User: The target is the TonB C-terminal domain-containing protein from Chryseobacterium, and the starting design is a 94-residue minibinder.

Target: MEAGNSKRRTCTLPIYFSIDIEEILKLNLNIYIWQNLIMKRLLICLSILFYQVYFSQAASEASISYSVPEDIAQKFNYKAWNDENKLMTIPEFPGGISEFRKEFANNFDTSALQKVKGQVSTIVYFSIETDGKILQVFAQGNNAEFNQEAERTVRSIKKTWTPAKKNGAPIRYIFQVPLKMQFE

Starting design: DDDELKLFFGFGNLNPKSPEDEVKNMLEVIIEFVAKGEYPENQVFHYFQMIASDFDLEMVLPILIELYEDPDKSEEEKEVAAQLIQEAIEKLAQ

How does the binder sit?

Advisor: Its short strand pairs with the backbone of target K180 and Q182, and the following loop lays F9 and F11 into a largely hydrophobic patch. Binder E22 and E32 form salt bridges with target R101 and K180, respectively, while helix 2 covers target I90, Y173 and F175. Nothing here is measured in a lab: the structures are computed, and each effect is judged from the predicted interface.

User: What does F55Y do, in the loop after helix 2?

Advisor: Predicted binding is about the same. Either ring only grazes target S98, so the added hydroxyl seems to have little to do. The start remains the incumbent, the best design so far.

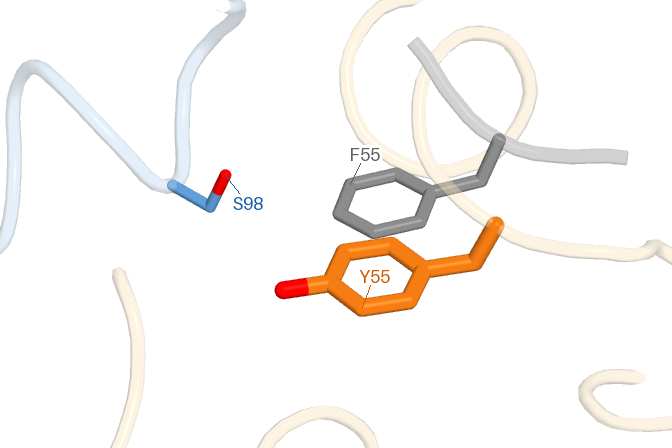
F55Y beside target S98, with the old side chain gray, the new one orange and target residues blue. Throughout, dashed lines are the polar contacts of just the one model drawn; the text goes by what most predictions agree on, which may be fewer bonds.

User: And Y39L, in the loop before helix 2?

Advisor: This mutation is predicted to strengthen binding, and the candidate becomes the incumbent. Leucine keeps tyrosine's packing against target I123 and P178 but gives up its hydrogen bond to the Q176 backbone. The pose shifts, and binder Y47 takes up that bond and meets target P178. The smaller residue may let helix 2 settle closer.

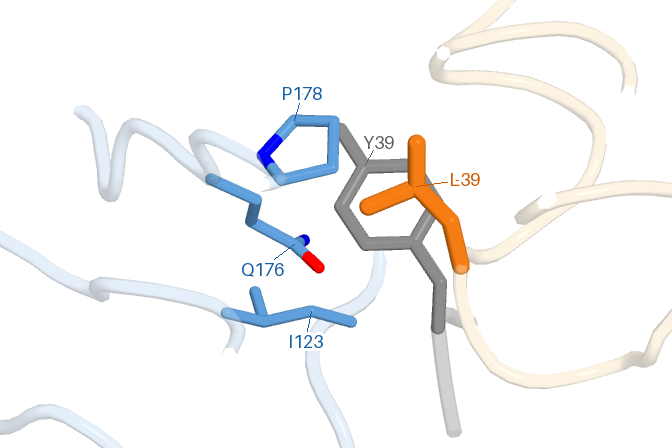
Y39L with target I123, Q176 and P178.

User: With L39 in place, what about F33M in helix 1?

Advisor: It is predicted to weaken binding. Phenylalanine spans target S121, I123, P178 and K180, whereas methionine reaches only P178. A flexible chain probably cannot cover this strand surface as a broad ring does.

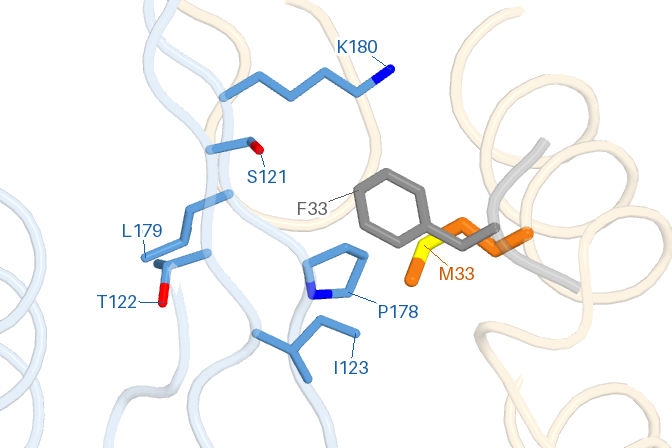
F33M among target S121, I123, P178 and K180.

User: How does E69N in helix 3 fare?

Advisor: Modelled binding hardly changes, so the incumbent stays. Asparagine loses the salt bridge to target R41 and the packing against I44, which suggests these contacts are dispensable.

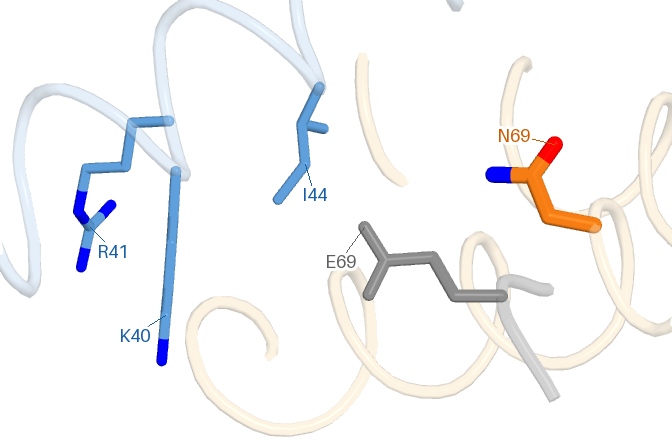
E69N near target R41 and I44.

User: What about H46K in helix 2?

Advisor: Binding is predicted to weaken greatly. Histidine nestles against target Y66, I90 and Y173 and hydrogen-bonds to Y173; lysine retains only I90. The site appears to suit a compact ring that both packs and bonds.

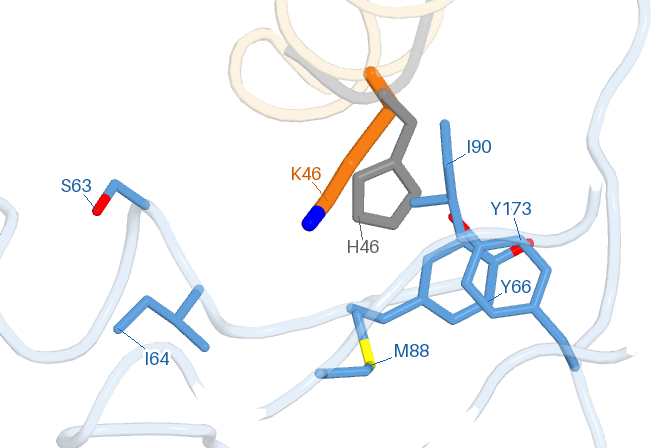
H46K with target Y66, I90 and Y173.

User: And E38Y, in the loop after helix 1?

Advisor: This candidate is predicted to bind more weakly. Glutamate only skims target I123, and tyrosine merely brushes I123 and Y125. Elsewhere, binder M26 and I89 lose contacts while others form, leaving no clear explanation.

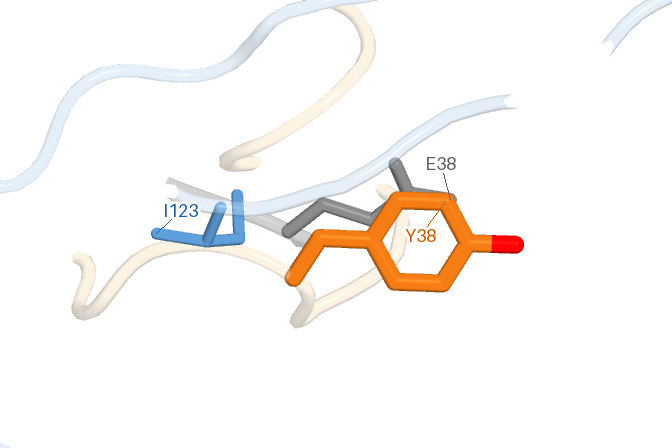
E38Y beside target I123.

User: What does Y47E do in helix 2?

Advisor: It is predicted to weaken binding. Tyrosine hydrogen-bonds to the backbone of target Q176 and rests on P178, while glutamate scarcely reaches that strand. The shorter, charged side chain probably cannot replace the ring's packing.

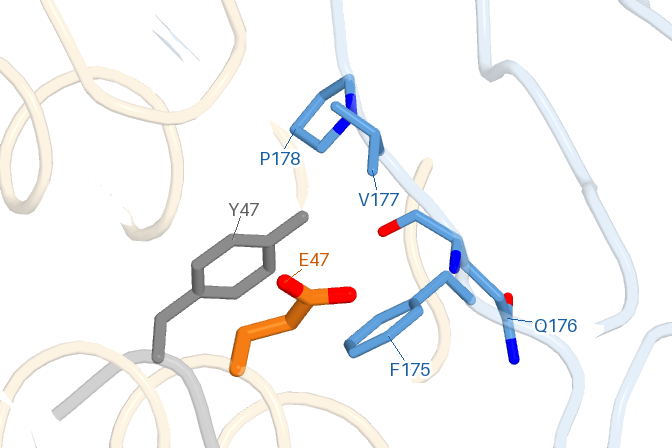
Y47E along target F175, Q176, V177 and P178.

User: How about E22R in helix 1?

Advisor: Predicted binding weakens sharply. Glutamate forms a salt bridge with target R101 and a hydrogen bond with S98. Arginine loses both and puts a positive charge near R101, so repulsion plausibly contributes to the accompanying shift in pose.

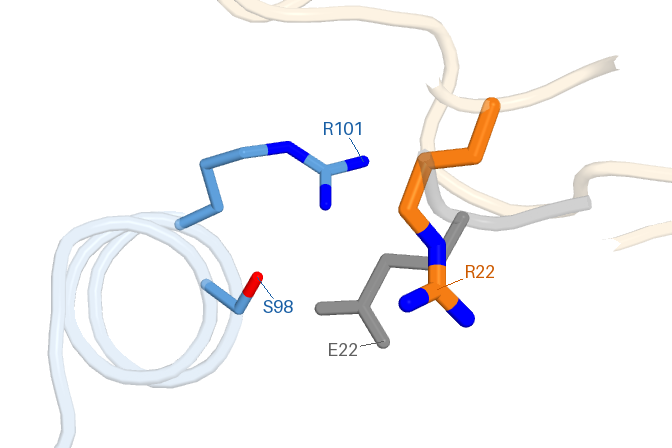
E22R with target S98 and R101.

User: Back at loop position 38, what does E38I do?

Advisor: It is predicted to weaken binding greatly. Isoleucine packs against target I123, which glutamate hardly reaches, but the pose shifts. Binder F33 leaves target I123, and binder Y47 loses its hold on target Q176 and P178. The new contact may displace more useful ones.

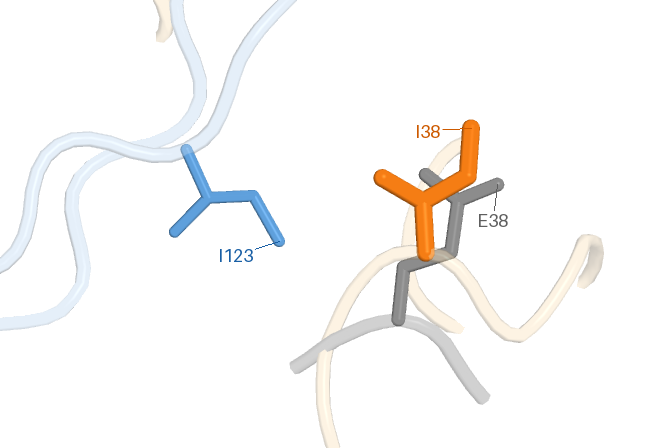
E38I next to target I123.

User: And E38V?

Advisor: Binding is predicted to weaken, though less than with isoleucine. Valine also gains packing on target I123, while binder I85 and I89 lose target I48 and C45. Since tyrosine, isoleucine and valine all fare worse, this position may prefer a charged, water-facing residue.

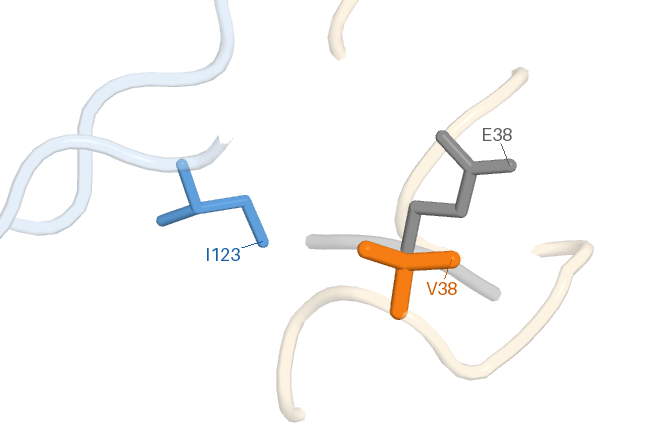
E38V next to target I123.

User: What happens with E32V in helix 1?

Advisor: The prediction is weaker binding. Glutamate's salt bridge to target K180 disappears, valine finds no lasting contact, and the pose moves. That charge pair likely helps position the helix.

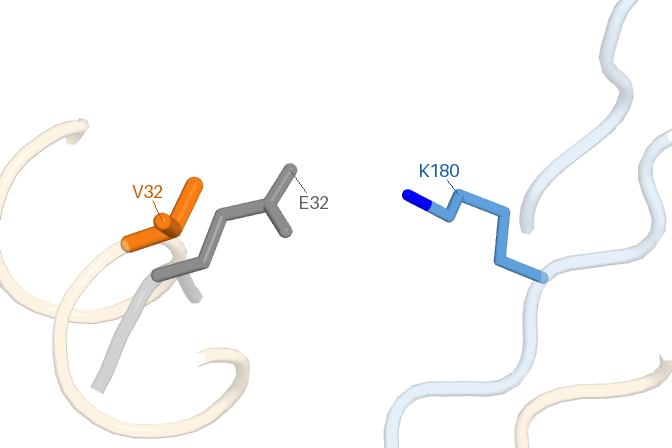
E32V near target K180.

User: And Q43T in helix 2?

Advisor: Predicted binding is essentially unchanged, and the mutation is not kept. Glutamine lies against target Q176, whereas threonine only brushes it and target Y66, so this packing seems to matter little.

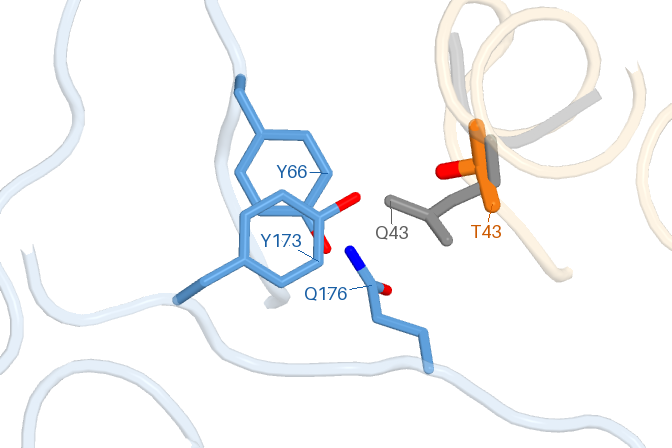
Q43T with target Y66, Y173 and Q176.

User: What about D54L, at the end of that helix?

Advisor: This is predicted to weaken binding severely. Aspartate sits against target G96 and accepts a hydrogen bond from the I97 backbone, which leucine's side chain cannot do. That loss is a plausible cause, but the candidate's pose is too uncertain to read its contacts.

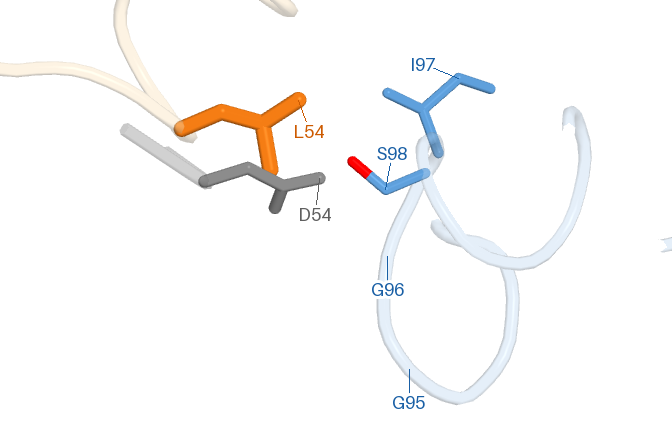
D54L by target G95, G96, I97 and S98.

User: How does F9S fare, in the loop after the strand?

Advisor: It is predicted to strengthen binding, and it joins Y39L in the incumbent. Although well packed in the starting design, F9 only grazes target L179 and K180 once L39 is present. Serine settles against L179, perhaps because a small residue fits this pose more easily.

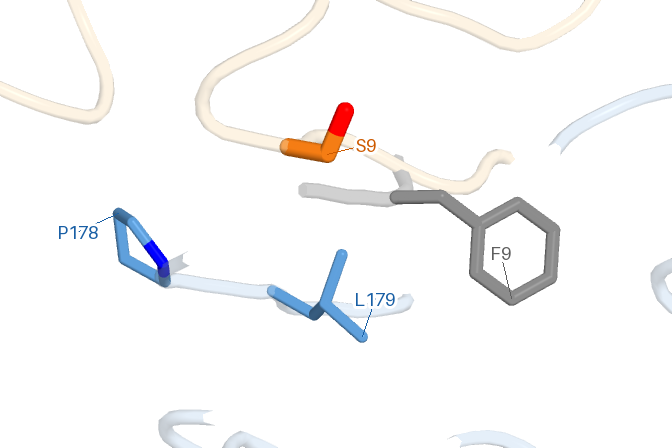
F9S near target P178 and L179, with the old binder laid onto the new pose.

User: On that background, what does Y47I do in helix 2?

Advisor: Predicted binding weakens. Isoleucine keeps contact with target F175 but loses P178 and the bond to the Q176 backbone; binder K6 and F8 also lose their strand pairing. As with glutamate, the result suggests that tyrosine's reach and hydrogen bonding suit this site.

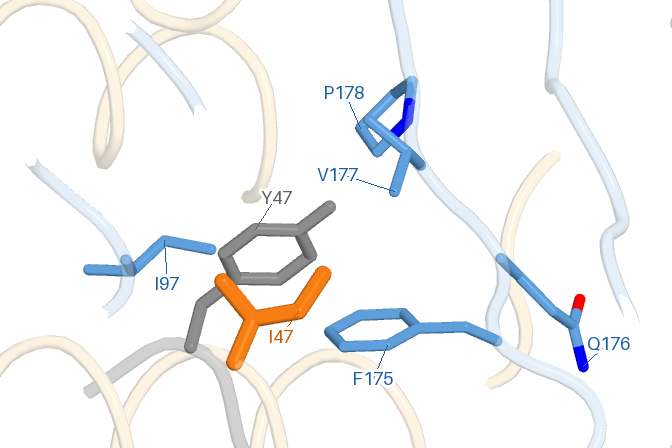
Y47I with target F175, Q176 and P178.

User: And the loop mutation F11P?

Advisor: Binding is predicted to stay about level, so F11 remains. Phenylalanine contacts target I97, F100, R101 and V177, while proline has no stable partner. The pose shifts and strand pairing is lost, but binder Y68 and I85 meet the target's F55, which may compensate.

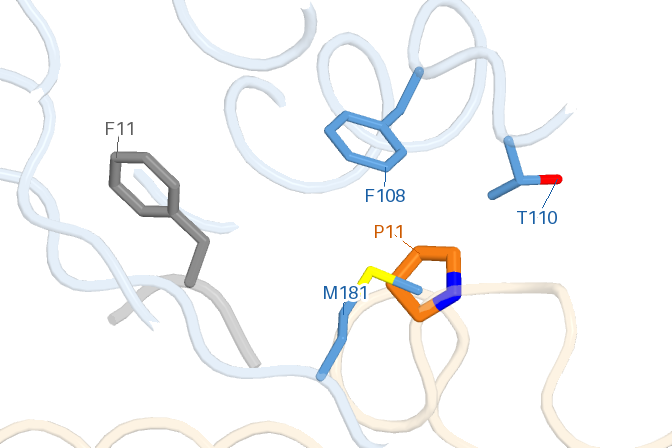
F11P with target F108, T110 and M181, the old binder laid onto the new pose.

User: What about E90Q in helix 4?

Advisor: It makes no appreciable difference to predicted binding, and the incumbent stands. Both side chains only skim target Q52, so the charge seems unimportant here.

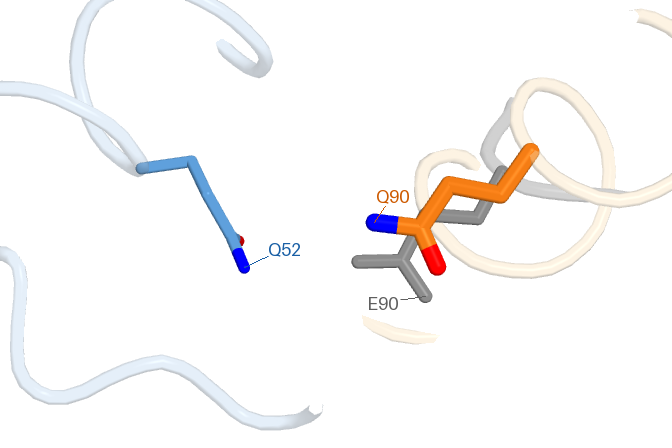
E90Q beside target Q52.

User: And L14K, in the loop before helix 1?

Advisor: This mutation is predicted to strengthen binding and is kept. Lysine rests on target A105 as leucine does. Binder S9 gains packing against target K180, while binder K6 and F8 lose their backbone pairing. Lysine may offer similar packing with a water-friendly tip, but the contacts do not clearly explain the gain.

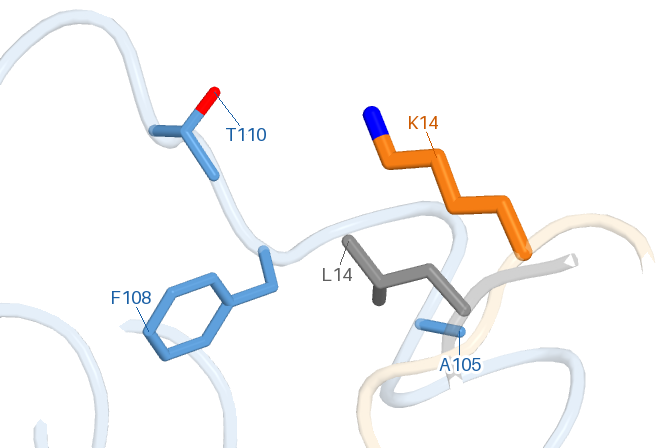
L14K with target A105, F108 and T110.

User: Which candidate is best overall?

Advisor: The one carrying Y39L, F9S and L14K. It is predicted to bind far more strongly than the start, with a confidently modelled interface.

Its sequence: DDDELKLFSGFGNKNPKSPEDEVKNMLEVIIEFVAKGELPENQVFHYFQMIASDFDLEMVLPILIELYEDPDKSEEEKEVAAQLIQEAIEKLAQ

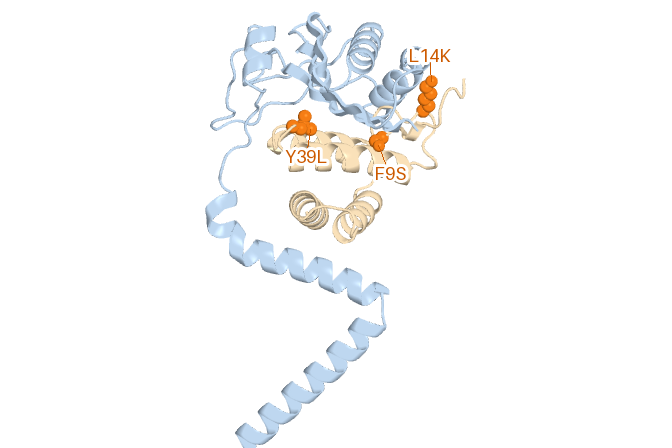
The final complex, with the target pale blue, the binder pale orange and the side chains changed by F9S, L14K and Y39L as orange spheres.

User: What does this target want from a binder?

Advisor: The predictions favor rings against the target's strands: binder F33 over target I123 and P178, binder Y47 reaching target P178 and the Q176 backbone, and binder H46 bonding to target Y173. They also favor acidic anchors, with binder E22 facing target R101, binder E32 facing target K180, and binder D54 meeting the backbone of target I97.

In the binder's loops, they prefer leucine at 39, a small serine at 9 and lysine at 14, with glutamate retained at 38. Binder positions 11, 43, 55, 69 and 90 tolerate the one substitution tried at each.

They disfavor a positive charge at 22, hydrophobic replacements at 32, 38 or 54, and removal of the rings at 33, 46 or 47. Extra local packing is best avoided when it pulls those rings off the target.